# Side-chain swaps in a minibinder against a bacterial FAS1 domain

The surface this binder covers, on a bacterial FAS1 domain-containing protein, spans helices, strands and loops, with nonpolar side chains bordered by acidic ones. The binder is a helical protein of 88 residues. Every structure and binding effect here is computed, not measured.

Target sequence: MTAADLVDTLKGEGPFTVFAPSDDAFAALPEGTVETLVKPENKDRLTAILLLHVLPGKVMAADVAGQVLDPGTAGGATVHIDGSNGVTVNAANVVTADIECTNGVIHVIDAVLLPSG

Starting binder: MKLNSKEKNRKAKKYRKKLIKVLKKGGSGKEKAKEAREIFKEIKKEMGKAALLGIAINVFLEALINIDIDEEDFEEIFEEFEEVLEED

Backbone model:
């Protein structure tokens, strides 16, 4: 499966929700992460990371306020959303929510989401 | 010269904007991929592989939601990103 398959998948459906890392979110990446991701046995991991940041449907901050959810992402893996005290997605905090765009909504998060967290 | 967190943020924002400009251009996907590859190499050289990963993922996510990009162009550029990340 390639990242281009995501483009095709999302063209026919909308709206969707994207968890976009802030410009400096890479600073939170654990040491050795890149070395692990580029191993031949992990060839699909870069695509899986991308897909982990995308939810089908429009999920606004108000929709998750006071709730704990484990929705499925575009890649099939789930993320843990906790709206109890602000909003977190796995270990990442949503720092700017509800940025509306052409095909959905963006929430800026302070870390890159990684599989098997 | 040290890159503190404010300088890392500013450089990351600069590179994200450069890459978004490339993705928005008309023209051939191969030309965009060549341009993007050079920017990926700059990021890796100046800021390291972790920064390349984070900045590129952010750019690709923005492309998916805000840019009407051709699947073929996206794939070519994503492949260049993967190759640059895998290189020493």
């Amino acid at each position: 499966m390639t990242a281009a398959d995501l483009v095709d998948t999302l063209k026919g459906e909308g709206p969707f929700t994207v968890f976009a890392p802030s410009d400096d979110a890479f600073a939170a990446l654990p040491e050795g992460t890149v070395e692990t991701l580029v191993k031949p046995e992990n060839k699909d991991r870069l695509t899986a990371i991308l897909l982990l940041h995308v939810l089908p449907g429009k999920v606004m901050a108000a929709d998750v306020a006071g709730q704990v959810l484990d929705p499925g992402t575009a890649g099939g893996a789930t993320v843990h959303i906790d709206g109890s005290n602000g909003v977190t997605v796995n270990a990442a905090n949503v720092v700017t929510a509800d940025i509306e765009c052409t095909n959905g909504v963006i929430h800026v998060i302070d870390a890159v989401l990684l599989p098997s967290g | 010269m040290k890159l503190n967190s404010k300088e890392k943020n500013r450089k990351a924002k600069k590179y994200r904007k450069k890459l978004i400009k490339v993705l928005k251009k008309g023209g051939s996907g191969k030309e965009k991929a060549k341009e993007a590859r050079e920017i990926f190499k700059e990021i890796k050289k100046e800021m390291g592989k972790a920064a390349l990963l984070g900045i590129a993922i952010n750019v690709f996510l923005e492309a998916l939601i805000n840019i009407d990009i051709d699947e073929e162009d996206f794939e070519e550029i994503f492949e260049e990103f993967e190759e640059v990340l895998e290189e020493d």

Each candidate is compared with the parent sequence, the best design up to that point. Swaps always change the binder.

## A50G and N58F

In binder helix 3, A50 grazes target F26, L29 and V34, while N58 hydrogen-bonds to the backbone of target P21. What would you expect A50G with N58F to do to binding?

Result: Weaken it, by prediction, so the parent sequence stays. F58 rests on target A20 but cannot make the hydrogen bond, and glycine may loosen the helix. Either could explain the drop.

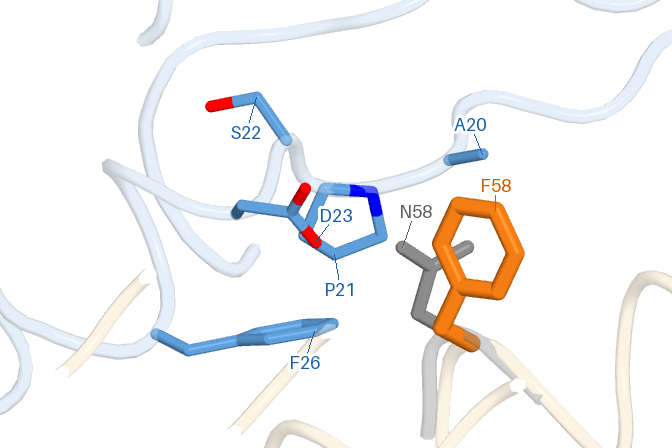
N58F near target A20 and P21, with the old side chain gray, the new one orange and target residues blue. Each close-up shows one of several predicted models, with close polar atoms joined by dashes; a bond that most other predictions lack is treated as absent in the text.

## A50K and E75L

Binder A50 has only glancing contacts, and E75, in helix 4, lies against target A4. Is the A50K/E75L candidate an improvement?

Result: Yes, a predicted improvement, and both swaps carry forward. K50 forms a salt bridge with target E31 and hydrogen-bonds to the backbone of A27 and L29. L75 meets target L6, V7 and L10. Each seems suited to its surroundings, though their contributions cannot be separated.

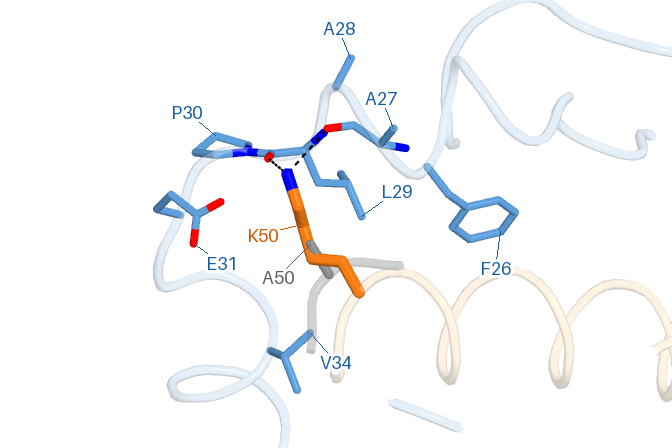
A50K near target A27, L29 and E31.

## L61K and I65L

In helix 3, binder L61 contacts target V18, L50 and H53. Binder I65 sits against target V18, C101 and N103 through I106. How is binding affected by L61K with I65L?

Result: Very negatively in the model, and neither swap is kept. K61 hydrogen-bonds to the target's F19 backbone but leaves L50 and H53, while L65 loses C101, G104 and V105. Placing a charge among nonpolar residues is a likely cost.

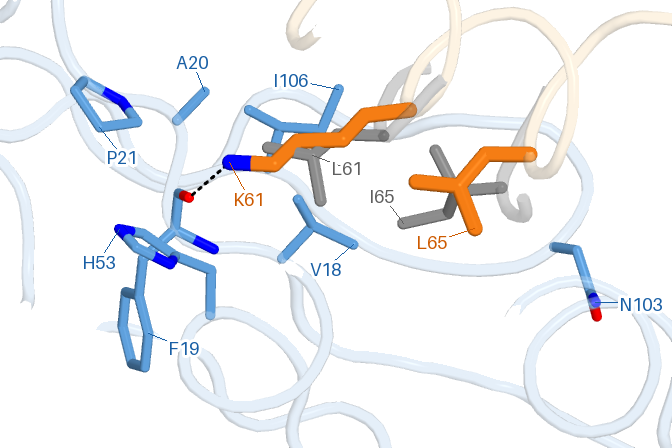
L61K and I65L near target V18, F19, H53 and I106.

## S5Y and K50I

Binder S5, in helix 1, brushes target D24, and K50 bonds to target E31 and the nearby backbone. Does the S5Y/K50I candidate bind better or worse?

Result: Worse; predicted binding drops and the parent sequence stands. Y5 finds no lasting contact. I50 touches target V34 but cannot reproduce lysine's salt bridge or hydrogen bonds, which plausibly explains the loss.

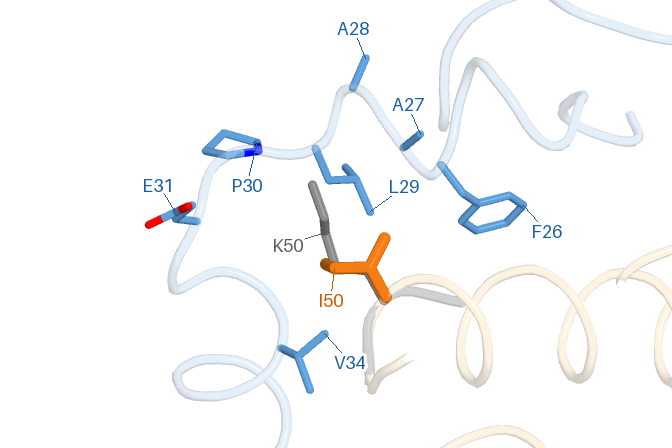
K50I near target L29, E31 and V34.

## G54A and L61P

Binder G54, in helix 3, scarcely reaches target F26, while L61 spans target V18, L50 and H53. What should G54A with L61P do to binding?

Result: Weaken it, the model suggests, so both are dropped. A54 now lies against target F26, but P61 retains only target L50. Proline also lacks a backbone NH and may distort the helix.

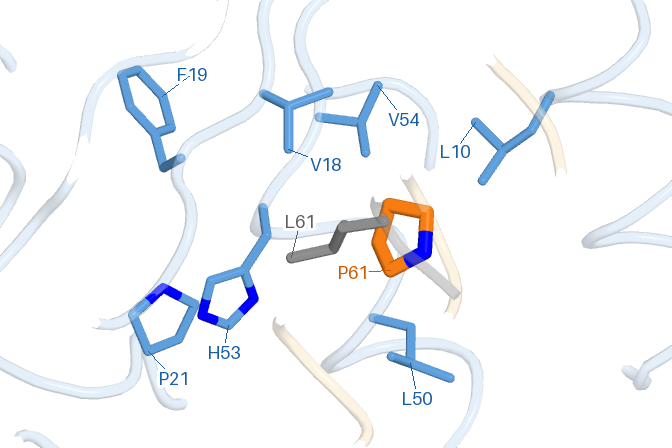
L61P near target V18, L50 and H53.

## A12G, L61N and F81V

Binder A12, in helix 1, skims target D23. Binder L61 covers target V18, L50 and H53, and F81, in helix 4, leans on target L46. Does the A12G/L61N/F81V candidate improve on the parent sequence?

Result: No, it is a large predicted step backward and is discarded. G12 has no stable contact, N61 keeps only target V18, and V81 hardly reaches L46. Lost nonpolar packing is the likely cause, though no single swap can be blamed.

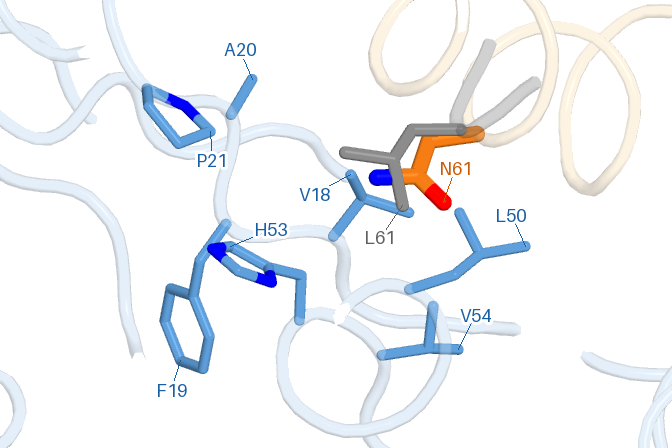
L61N near target V18, L50 and H53.

## F78S

Binder F78, in helix 4, rests on target L46, T47 and L50. How does F78S affect binding?

Result: Negatively, by prediction, so phenylalanine stays. S78 only grazes target L46. Serine is probably too small and polar to cover this face of the target helix.

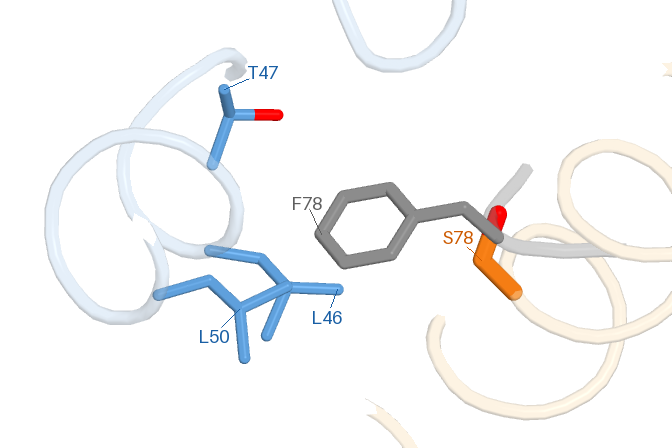
F78S near target L46, T47 and L50.

## L75F and F78R

Binder L75 contacts target L6, V7 and L10, and F78 contacts target L46, T47 and L50. Would the L75F/F78R candidate bind better or worse?

Result: Worse in the model, and it is set aside. F75 shifts to target A3. R78 keeps target L46 and hydrogen-bonds to T47 but loses L50. That bond apparently fails to repay the lost packing.

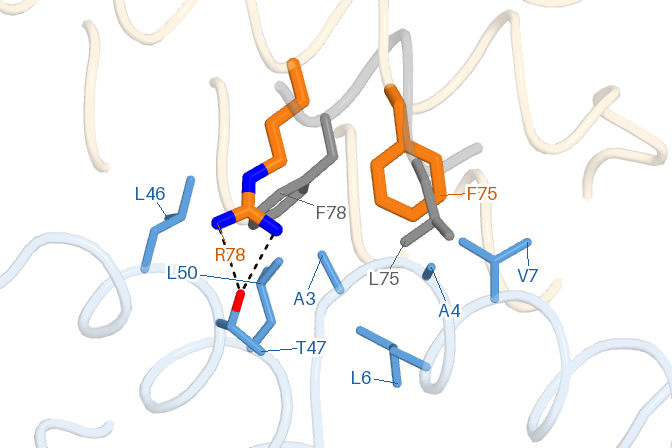
L75F and F78R near target A3, V7, L46 and T47.

## I65V

Binder I65 lies against target V18, C101 and N103 through I106, with a backbone hydrogen bond to N103. What would you expect from I65V?

Result: Stronger predicted binding, making this the parent sequence. V65 gives up target V105 but gains F16 and adds backbone hydrogen bonding to T102. The shorter branched side chain may let the binder's backbone settle closer to that loop.

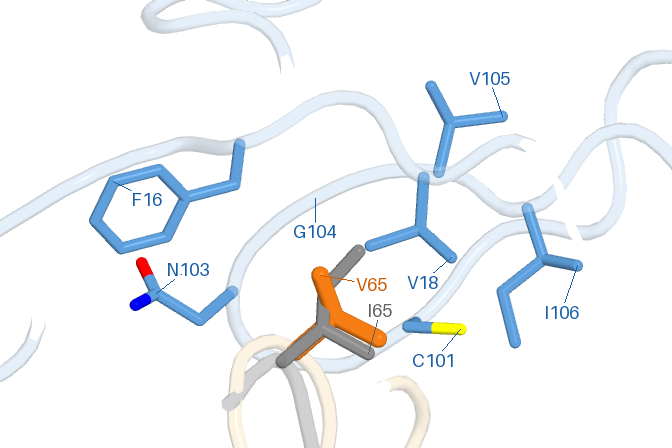
I65V near target F16, V18, C101 and N103.

## K49E, L53Y and E82Y

In helix 3, binder K49 touches target V34, and L53 touches target F26 and V34. Binder E82, in helix 4, meets target L46. Is the K49E/L53Y/E82Y candidate an improvement?

Result: No, it is a predicted step backward, and none is kept. Both tyrosines reach further across the target, and Y82 hydrogen-bonds to its V38 backbone. However, E49 sits near target E35, and repulsion or crowding may outweigh those gains.

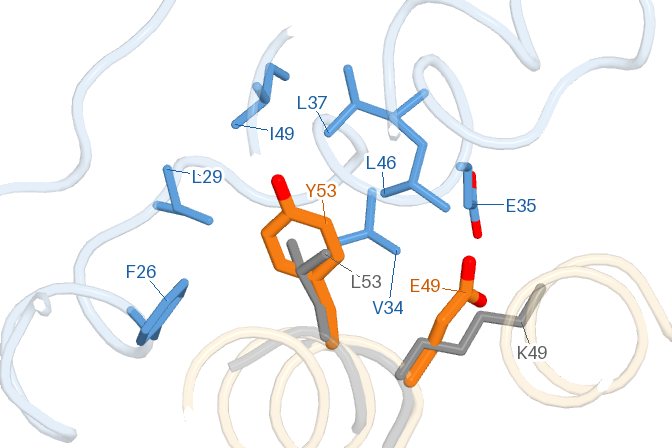
K49E and L53Y near target F26, V34 and E35.

## G27I, L64I and E71K

Binder G27 is in a loop with no lasting target contact. L64, in helix 3, touches target V54, and E71, in helix 4, touches target L10 and K11. How is binding affected by G27I, L64I and E71K together?

Result: Positively in the model, and all three carry forward. I64 adds target L10 and F16, while K71 hydrogen-bonds to the target's L10 backbone. I27 still makes no steady contact. The swaps at 64 and 71 are the likelier contributors, but neither is isolated.

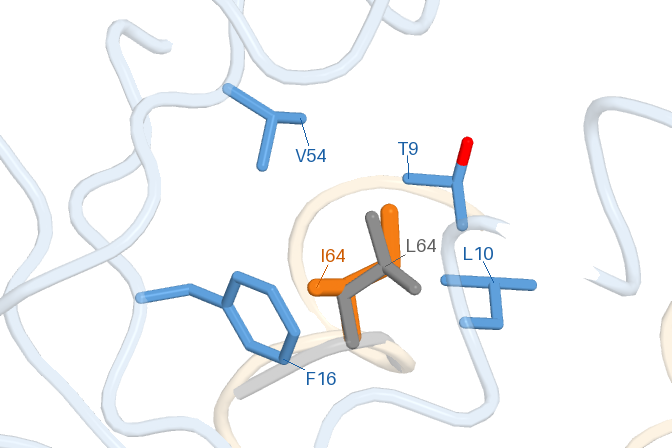
L64I near target L10, F16 and V54.

## E82V

Binder E82 lies against target L46. Does the E82V candidate bind better or worse?

Result: Neither; predicted binding is about the same, so E82 remains. V82 also touches target L46, suggesting that this contact does not depend on charge.

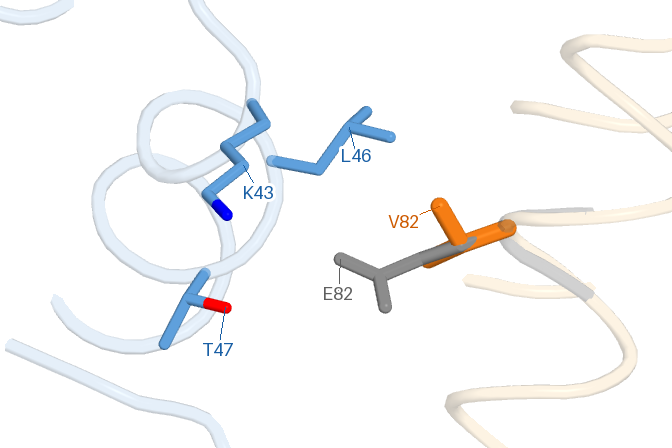
E82V near target L46.

## N4S and N9A

Binder N4, in a loop, has no steady target contact, while N9, in helix 1, hydrogen-bonds to target D24. What should N4S with N9A do to binding?

Result: Weaken it, by prediction, so the parent sequence holds. S4 remains unengaged, and A9 touches target D24 without bonding to it. The lost hydrogen bond may matter, although packing also shifts along helix 3.

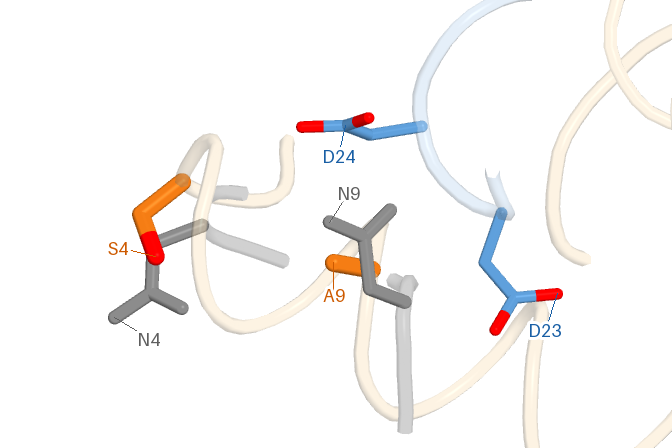
N4S and N9A with target D23 and D24.

## S5P, D70S and E86Q

Binder S5 now hydrogen-bonds to target D24. D70, in a loop, has no regular partner, and E86, in helix 4, touches target V38. Is the S5P/D70S/E86Q candidate an improvement?

Result: No, it is predicted to be on par and is not adopted. Q86 keeps target V38, while P5 and S70 make no steady contact. The bond from S5 appears dispensable.

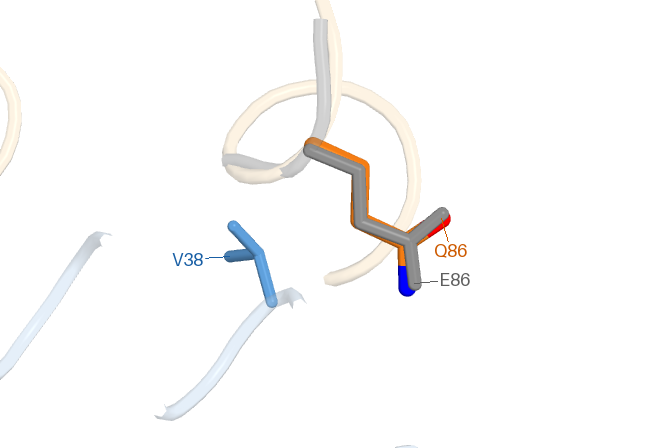
E86Q near target V38.

## F78R

Binder F78 now covers target L6, L46, T47 and L50. How does F78R alone affect binding?

Result: Negatively in the model, and F78 stays. R78 keeps target L6 and hydrogen-bonds to T47 but leaves L46 and L50. As with serine, a polar side chain seems a poor substitute for the ring among these leucines.

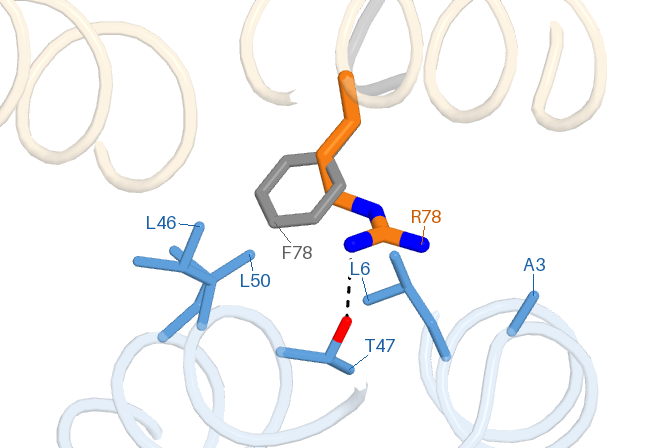
F78R near target L6, L46, T47 and L50.

## N58S, I64L and E86D

Binder N58 bonds to the target's P21 backbone, I64 contacts target L10, F16 and V54, and E86 touches target V38. Would the N58S/I64L/E86D candidate bind better or worse?

Result: Worse; predicted binding falls, and none is kept. S58 loses the hydrogen bond, L64 retains only target V54, and D86 scarcely reaches V38. Any of these losses could contribute.

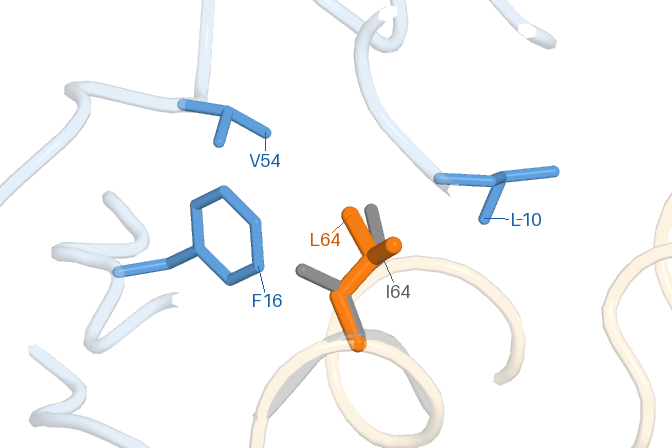
I64L near target L10, F16 and V54.

## R16K, F60H and E72K

Binder R16, in helix 1, forms a salt bridge with target D23. F60, in helix 3, rests on target L50, and E72, in helix 4, has no steady contact. What would you expect R16K, F60H and E72K to do to binding?

Result: Probably nothing, as the prediction is about level, so the parent sequence stays. K16 preserves the salt bridge, H60 still meets target L50, and K72 remains unengaged. Similar contacts likely explain the similar outcome.

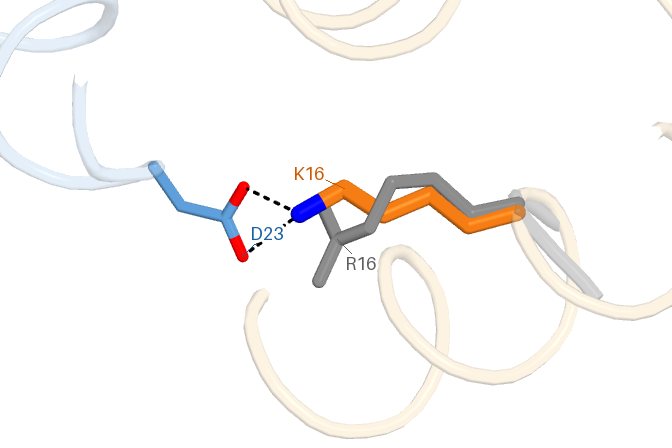
R16K near target D23.

## The best design

The best design carries G27I, A50K, L64I, I65V, E71K and E75L. It is predicted to bind far better than the starting binder, with a confidently modelled interface.

Final binder: MKLNSKEKNRKAKKYRKKLIKVLKKGISGKEKAKEAREIFKEIKKEMGKKALLGIAINVFLEAIVNIDIDKEDFLEIFEEFEEVLEED

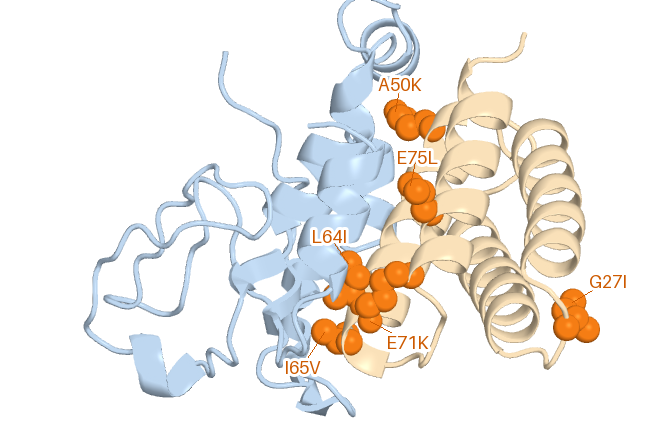
The final complex, with the target pale blue, the binder pale orange and side chains that differ from the start as orange spheres.

## What this target wants from a binder

The predictions favor a nonpolar core on binder helices 3 and 4. The clearest evidence, from single swaps, supports a large nonpolar ring at 78 against target L46 and L50, and a compact valine at 65 beside target V18 and the T102–N103 loop. Combined swaps point to leucine at 61, isoleucine at 64 and leucine at 75. Binder L53, I57, F74 and L85 extend the modelled core.

Around it, the predictions favor hydrogen-bond donors and positive charges facing the target's acids and backbone: binder K50 at target E31, N58 at P21, K71 at L10 and N9 at D24, although none is tested alone. Binder positions 16, 60, 82 and 86 tolerate some substitutions.

The predictions argue against polar or charged side chains at 61 and 78, proline within helix 3, and possibly an acid at 49 beside target E35. Extra contacts alone do not guarantee better predicted binding.